The target is a decarboxylase from Pseudomonadota: MAAATDLHTLRGTDILAAIKQSGIEFVISVPDITTSGDLLWPLSRDPDLRHIRVCKEDEGIGICSGLSYCGRRGLMMMQQTGMYDSVNAIRAIGVQYELPICMLVGLQGSDASEHPNESDKHIVRVALPVLEALSVRYELLRHKSDVEKIRPAIDRAYAESRPLALVVATMLPDTP

The starting design is a 63-residue minibinder with two helices: MSRRSRDDRRRDERRLKRELFRELEELRREYEVEAEADPDNADELFLEFVYEVASVPMGYMWQ

Structure prediction before any mutation:
Amino acid sequence: MAAATDLHTLRGTDILAAIKQSGIEFVISVPDITTSGDLLWPLSRDPDLRHIRVCKEDEGIGICSGLSYCGRRGLMMMQQTGMYDSVNAIRAIGVQYELPICMLVGLQGSDASEHPNESDKHIVRVALPVLEALSVRYELLRHKSDVEKIRPAIDRAYAESRPLALVVATMLPDTP
Amino acid sequence: MSRRSRDDRRRDERRLKRELFRELEELRREYEVEAEADPDNADELFLEFVYEVASVPMGYMWQ
């Protein structure tokens, strides 16, 4: 039943389509991503994508950097907690050594109706400030209309050899 | 351990970056030789190569 998902609701399937259109071939994740909603399952079954499971998120940052050096595009999927745990890898590999690390960061506890900086949940509210402190570009994805930001942001990250965080500031709907 | 000057630290950082990219390039060339020689295993060889290449920047992230 898709009653909770209307014209404006950001869906995991919308994100998946944009990822594929962006030339992403590899998606890297840890096993316990709870913010993925209707993204993780269809992504894991998609024949055009290679899904790489890692034990820790900073390993995924390393893998993305290696893929980028080989002219291939990867996307690290994680919750904001994984981003917080990977700060030094993102800082060093992405920012200091200038490698295009594309990340999809789900903000567990977020709500599309409010900007994450205004959340009463600390774990949500600190995410963008952390990215600002690291000098990592981000695009905020809250509504379906934000999906169009994905491809240009990914293309720019690879063209300029800079890290990118695509921040999903809503809980994605479950698969019906 | 002695405290190094600011100029010494900047030179060390540039050297480390050059070493990082040189190591990555050496791994790429080795992979290209292996993949050309064994095209039937190209996917497996590529994944092994990706893991190797991933480990190099991880070794430099504490510098």
């Amino acid at each position: 039943m898709a009653a909770a998902t209307d014209l404006h609701t950001l869906r995991g399937t919308d994100i998946l389509a944009a990822i594929k259109q962006s030339g992403i071939e590899f998606v890297i994740s840890v096993p316990d991503i709870t913010t993925s909603g209707d993204l993780l399952w269809p992504l894991s079954r998609d024949p055009d994508l290679r899904h790489i499971r890692v034990c820790k998120e900073d390993e995924g940052i390393g893998i993305c950097s290696g893929l980028s050096y080989c002219g291939r595009r990867g996307l690290m999927m994680m919750q904001q907690t994984g981003m917080y745990d990977s700060v030094n890898a993102i800082r060093a590999i992405g920012v200091q050594y200038e490698l295009p690390i594309c990340m999809l960061v789900g903000l567990q506890g977020s709500d599309a109706s409010e900007h994450p900086n205004e959340s009463d949940k600390h774990i949500v509210r600190v995410a963008l400030p952390v990215l600002e402190a690291l000098s990592v570009r981000y695009e905020l994805l809250r509504h379906k209309s934000d999906v169009e930001k994905i491809r240009p942001a990914i293309d720019r990250a690879y063209a300029e050899s800079r890290p990118l965080a695509l921040v999903v500031a809503t809980m994605l709907p479950d698969t019906p | 351990m002695s405290r190094r000057s600011r100029d010494d630290r900047r030179r060390d950082e540039r050297r480390l970056k050059r070493e990082l990219f040189r190591e990555l390039e050496e791994l790429r060339r080795e992979y290209e030789v292996e993949a050309e020689a064994d095209p039937d295993n190209a996917d497996e060889l590529f994944l092994e190569f990706v893991y190797e290449v991933a480990s190099v920047p991880m070794g430099y992230m504490w510098q």

The site on the target is mostly helical. Gly62 and Gly66 lie among Ile63, Leu67, Tyr69 and Cys70, with Phe26, Arg50 and Arg72 toward one side and Ile93, Tyr97 and Leu99 toward the other.

All structures and changes in binding here are computed, and none has been checked by experiment. Each candidate is built from and compared with the reference, the best design so far. At first that is the starting design, which has no reliable placement on the target.

Q: Do L20F and F46M make this binder stickier to the target?

A: No, it is predicted to be about equally sticky. Adding an aromatic ring to helix 1 and removing one from helix 2 leaves the binder's placement uncertain, so neither swap is kept.

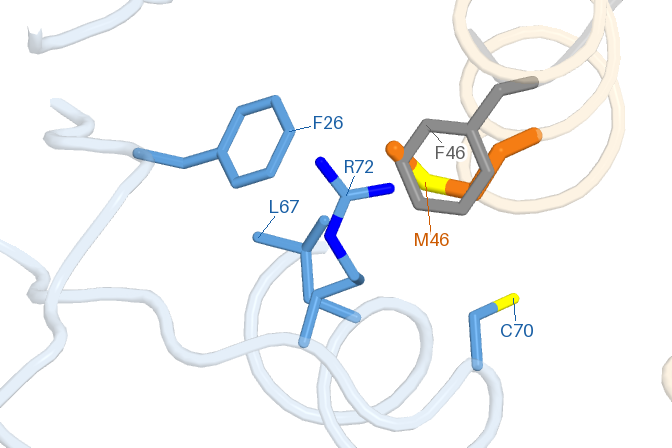
F46M, with the old side chain gray, the new one orange, and target Phe26, Leu67, Cys70 and Arg72 blue. In every panel, a dashed line is a polar contact in that particular model; only those that persist from model to model count as bonds in the text.

Q: What happens to affinity when L24I and V53A are introduced?

A: Predicted affinity holds steady. One swap reshapes a hydrophobic side chain on helix 1 and the other trims one on helix 2. No dependable binding mode emerges, and the reference stays.

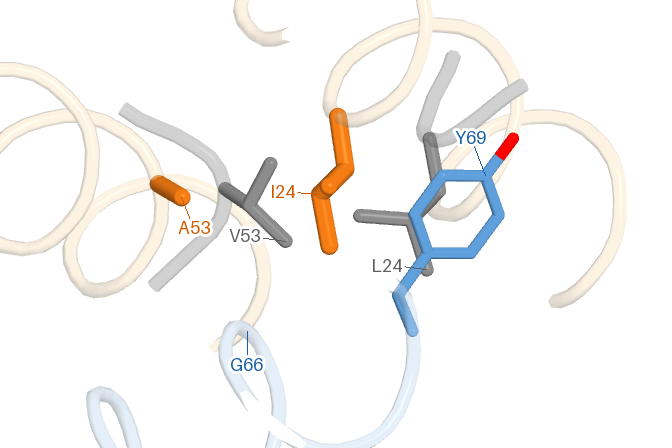
L24I and V53A with target Gly66 and Tyr69.

Q: Do F21D and A54S raise binding?

A: They don't; computed binding is flat. In this model, binder Asp21 hydrogen-bonds to target Tyr69 and Tyr97, while binder Ser54 rests against target Gly62 and Ile63. These plausible contacts bring no advantage, and both swaps are dropped.

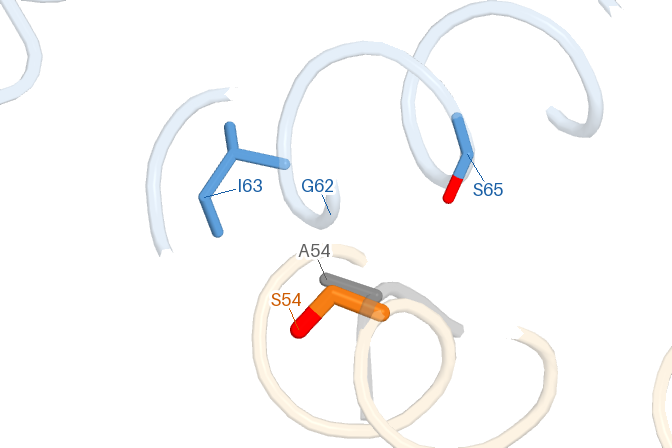
A54S with target Gly62, Ile63 and Ser65.

Q: Do F21D and Y60W disrupt association with the target?

A: No, predicted association is unaffected. Paired with a larger ring near the end of helix 2, the same aspartate has no contacts that can be trusted. The reference is unchanged.

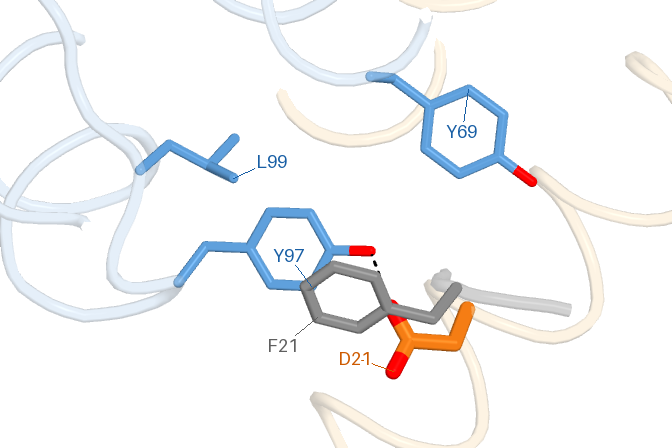
F21D with target Tyr69, Tyr97 and Leu99.

Q: Is binding stronger or weaker with L47D and W62L?

A: Neither; it is modelled as about equal. Helix 2 gains a negative charge and loses a bulky ring without settling onto the target, so the candidate is set aside.

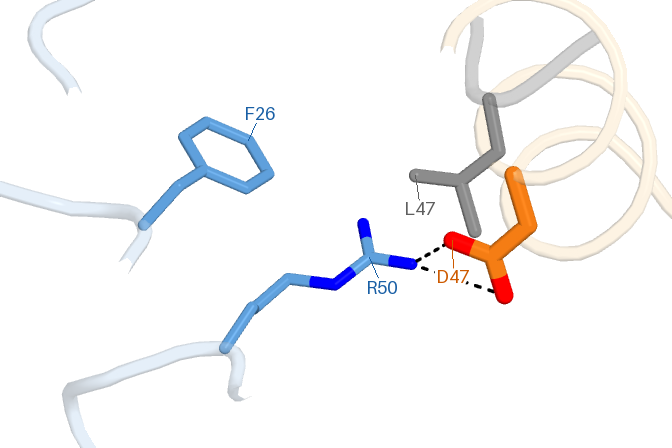
L47D with target Phe26 and Arg50.

Q: Are R28Q and Y60L worth making?

A: Not for binding; no change is expected. Removing a charge from helix 1 and an aromatic ring from helix 2 leaves the placement unresolved. Neither swap is kept.

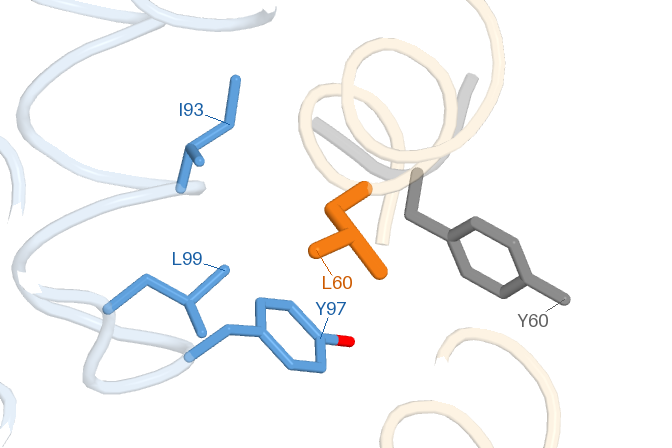
Y60L with target Ile93, Tyr97 and Leu99.

Q: Do A54S and M61A make the binder stickier?

A: No, about equally sticky, by prediction. These helix 2 swaps add a hydroxyl and shorten a side chain, but give no reliable interface to interpret. The starting design remains the reference.

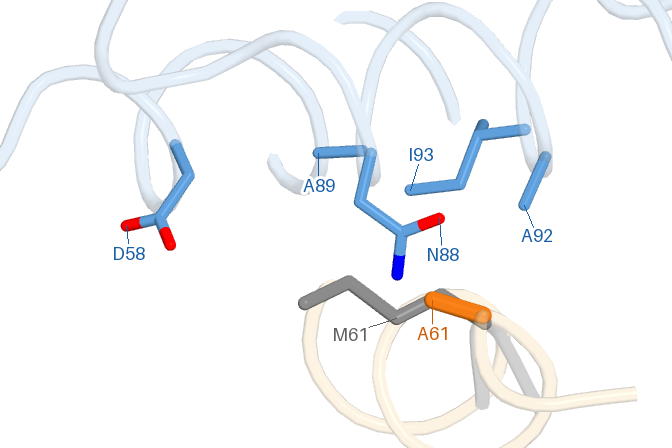
M61A with target Asp58, Asn88, Ala89, Ala92 and Ile93.

Q: What happens to affinity with F21H and M61A?

A: Predicted affinity rises, and this candidate becomes the reference. The binder now has a defined placement. Its His21, on helix 1, lies against target Tyr69 and Leu99 and hydrogen-bonds to Tyr69 and the backbone of Tyr97. The backbone of binder Ala61 hydrogen-bonds to target Asn88 and Arg91.

Histidine offers a ring with polar atoms that phenylalanine lacks, and alanine may let the backbone approach more closely. M61A brings no gain alongside A54S, however, and F21H is untested alone, so the credit belongs to the pair.

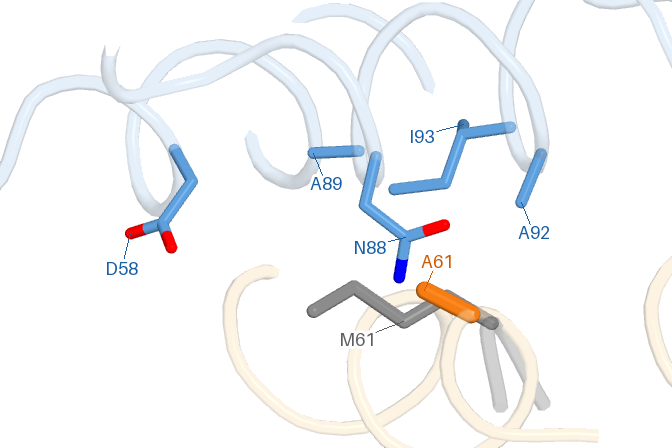
M61A with target Asp58, Asn88, Ala89, Ala92 and Ile93.

Q: Do L47M and P57M raise binding?

A: They do, by a large predicted margin, and both helix 2 swaps join the reference. Binder Leu47 touches target Arg50, while Met47 also reaches Phe26. Binder Pro57 sits against target Gly62 and Ile93, while Met57 contacts Ile93 and Leu99. Flexible methionines may fit these hydrophobic surfaces better, and removing proline may relieve strain in the helix, though the contributions cannot be separated.

The interface shifts elsewhere too. Binder His21 loses its contacts with target Tyr69 and Tyr97, but binder Glu25 now hydrogen-bonds to Tyr69 and Phe49 leans against it. Binder Phe46 also meets target Arg72.

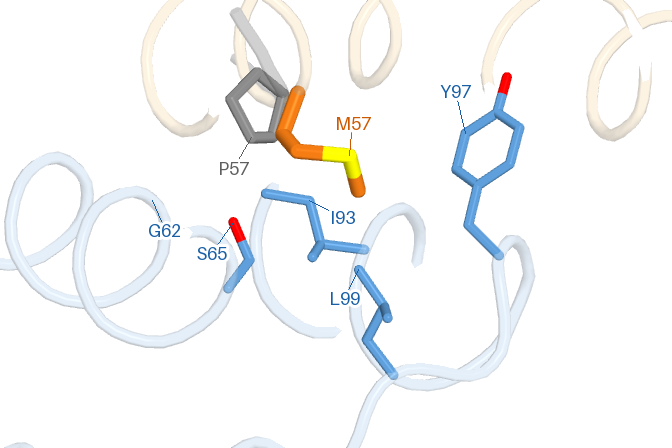
P57M with target Gly62, Ser65, Ile93, Tyr97 and Leu99.

Q: Do E13N and L16F disrupt association?

A: No, modelled association is unaffected. On binder helix 1, Glu13 has no lasting contact and Leu16 only grazes target Tyr97; both replacements merely brush target Gln96. Binder Met57 trades target Leu99 for Tyr97. The swapped positions seem too peripheral to matter much, and the reference stays.

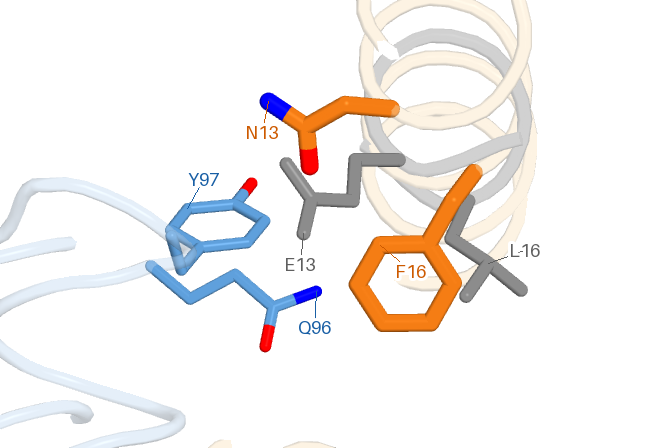
L16F and E13N with target Gln96 and Tyr97.

Q: Which word fits binding with V50E and M57V: stronger or weaker?

A: Weaker, according to the prediction, so both are dropped. Binder Val50 nestles against target Gly66, Leu67 and Cys70. Glu50 exchanges Cys70 for Ile63 and hydrogen-bonds to the Leu67 backbone, which may not repay the cost of placing a charge on a largely nonpolar patch. At binder position 57, the shorter valine keeps target Ile93 but loses Leu99.

Binder His21 regains its earlier contacts, but Glu25 and Arg28 lose hydrogen bonds to target Tyr69, and binder Phe46 leaves target Arg72. Either swap could be responsible.

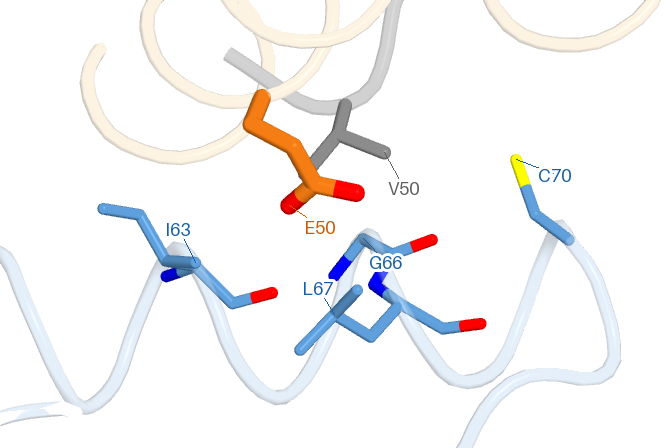
V50E with target Ile63, Gly66, Leu67 and Cys70.

Q: How about K17M and S55D: worth it?

A: Not for binding; no change is expected, and neither is kept. Binder Lys17 lies along target Tyr97 and forms a salt bridge with Glu98. Met17 gives up that bridge and touches Gln96 and Tyr97, while binder Glu13 gains a hydrogen bond to Gln96, perhaps in compensation. Binder position 55 makes no lasting contact as serine or aspartate.

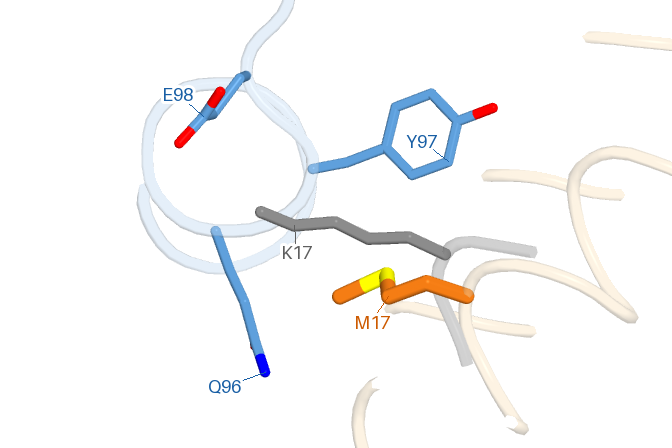
K17M with target Gln96, Tyr97 and Glu98.

Q: Do F46W and F49W make the binder stickier?

A: Yes, it is predicted to be stickier, and this candidate becomes the reference. On helix 2, binder Phe46 contacts target Cys70 and Arg72. Trp46 keeps both, adds Phe26 and Leu67, and hydrogen-bonds to the Cys70 backbone. Binder Trp49 covers target Tyr69 and Cys70, as Phe49 does.

Tryptophan's broader ring and NH donor plausibly suit a hydrophobic patch with an available backbone carbonyl. The new contacts point toward position 46, but neither swap is tested alone. The gain comes despite binder Arg28 losing its hydrogen bond to the target Tyr69 backbone and binder Met58 leaving target Ala89.

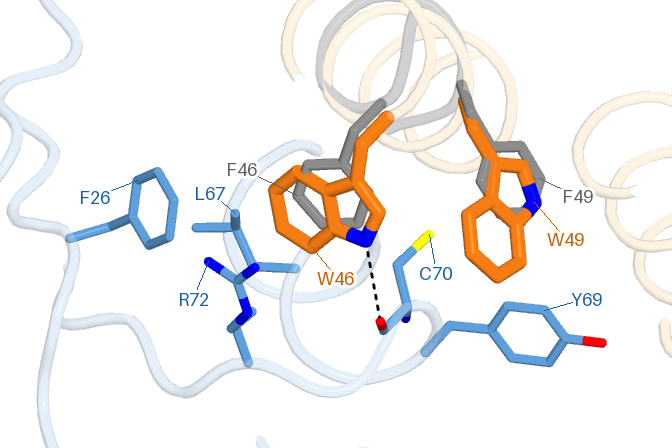
F46W and F49W with target Phe26, Leu67, Tyr69, Cys70 and Arg72.

Q: What happens to affinity when R28F and Q63L are introduced?

A: Predicted affinity falls sharply, and the reference stays. Binder Arg28, on helix 1, rests against target Tyr69, whereas Phe28 finds no steady partner. The binder's last residue only skims target Gln96 and Tyr97, whether glutamine or leucine. Binder Met57 picks up target Ser65, but Trp46 loses its hydrogen bond to target Cys70. A disturbed fit around Tyr69 and Cys70 may contribute, though the contacts do not fully explain so large a fall.

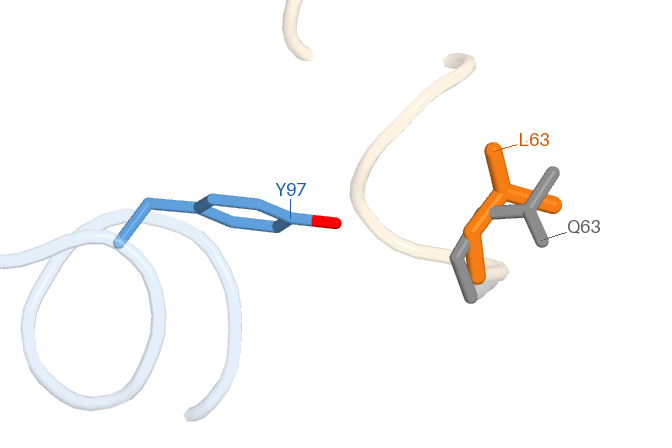
Q63L with target Tyr97.

Q: Do E48D and M57L raise binding?

A: They don't; predicted binding is flat, and neither is carried forward. Binder position 48 has no steady contact with either acid. Like Met57, binder Leu57 reaches target Ile93 and Leu99, and it adds Ser65. Leucine thus seems an adequate substitute, although extra packing by binder Val53, Met58 and Ala61 yields no gain.

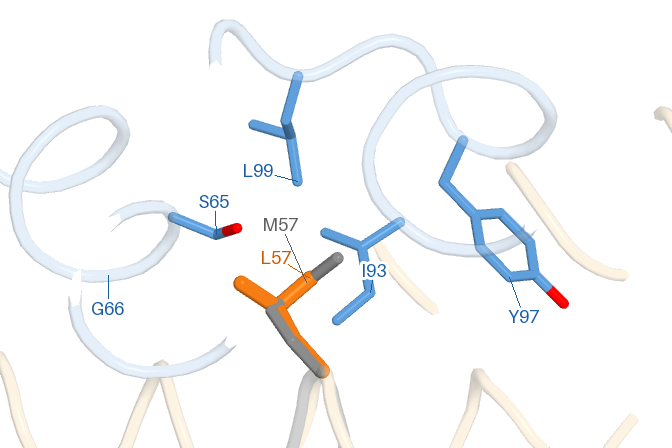
M57L with target Ser65, Gly66, Ile93, Tyr97 and Leu99.

Q: Do M1P and R6P disrupt association?

A: No, computed association is unaffected. Neither the binder's first residue nor position 6, early in helix 1, engages the target before or after. Proline is probably tolerated because both lie away from the interface. The reference stays.

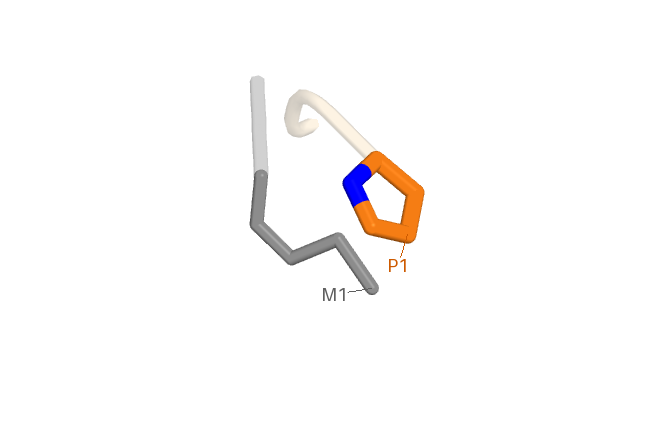
M1P, with no target residue near enough to draw.

The best design carries F21H, F46W, L47M, F49W, P57M and M61A, and is predicted to bind far better than the start: MSRRSRDDRRRDERRLKRELHRELEELRREYEVEAEADPDNADELWMEWVYEVASVMMGYAWQ

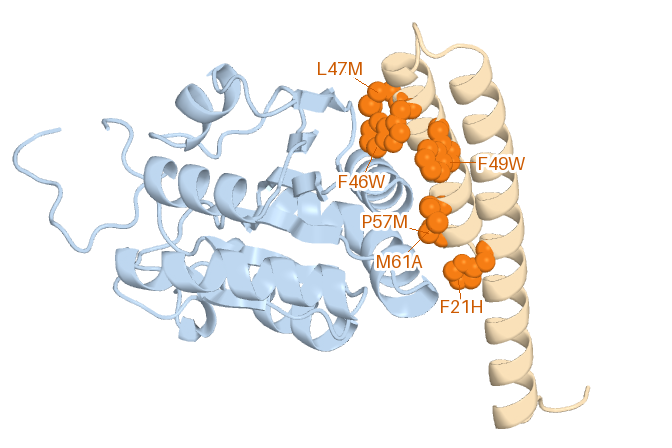
The final complex, with the target pale blue, the binder pale orange and the side chains that differ from the start as orange spheres.

The predictions favor a binder whose helix 2 presents a broad hydrophobic face. That means tryptophans at 46 and 49 around target Cys70, methionine at 47 against target Phe26, and methionine or leucine at 57 reaching target Ile93 and Leu99. Compact binder residues Val50, Val53 and Ala54 cover the target helix bearing Gly62 and Gly66, while Ala61 offers its backbone to target Asn88 and Arg91.

On helix 1, binder Leu24, Glu25 and Arg28 gather around target Tyr69, and binder Lys17 and Leu20 join Tyr60 of helix 2 against target Tyr97. Salt bridges link binder Lys17 to target Glu98 and binder Asp43 to target Arg50. Binder His21 is retained, although its early contacts do not persist.

The predictions disfavor a charge at 50 combined with a short side chain at 57, and especially phenylalanine at 28 combined with leucine at 63. Swaps at peripheral positions such as 1, 6, 13 and 16 offer no expected gain. Since every candidate changes two residues, each single-position preference remains an inference.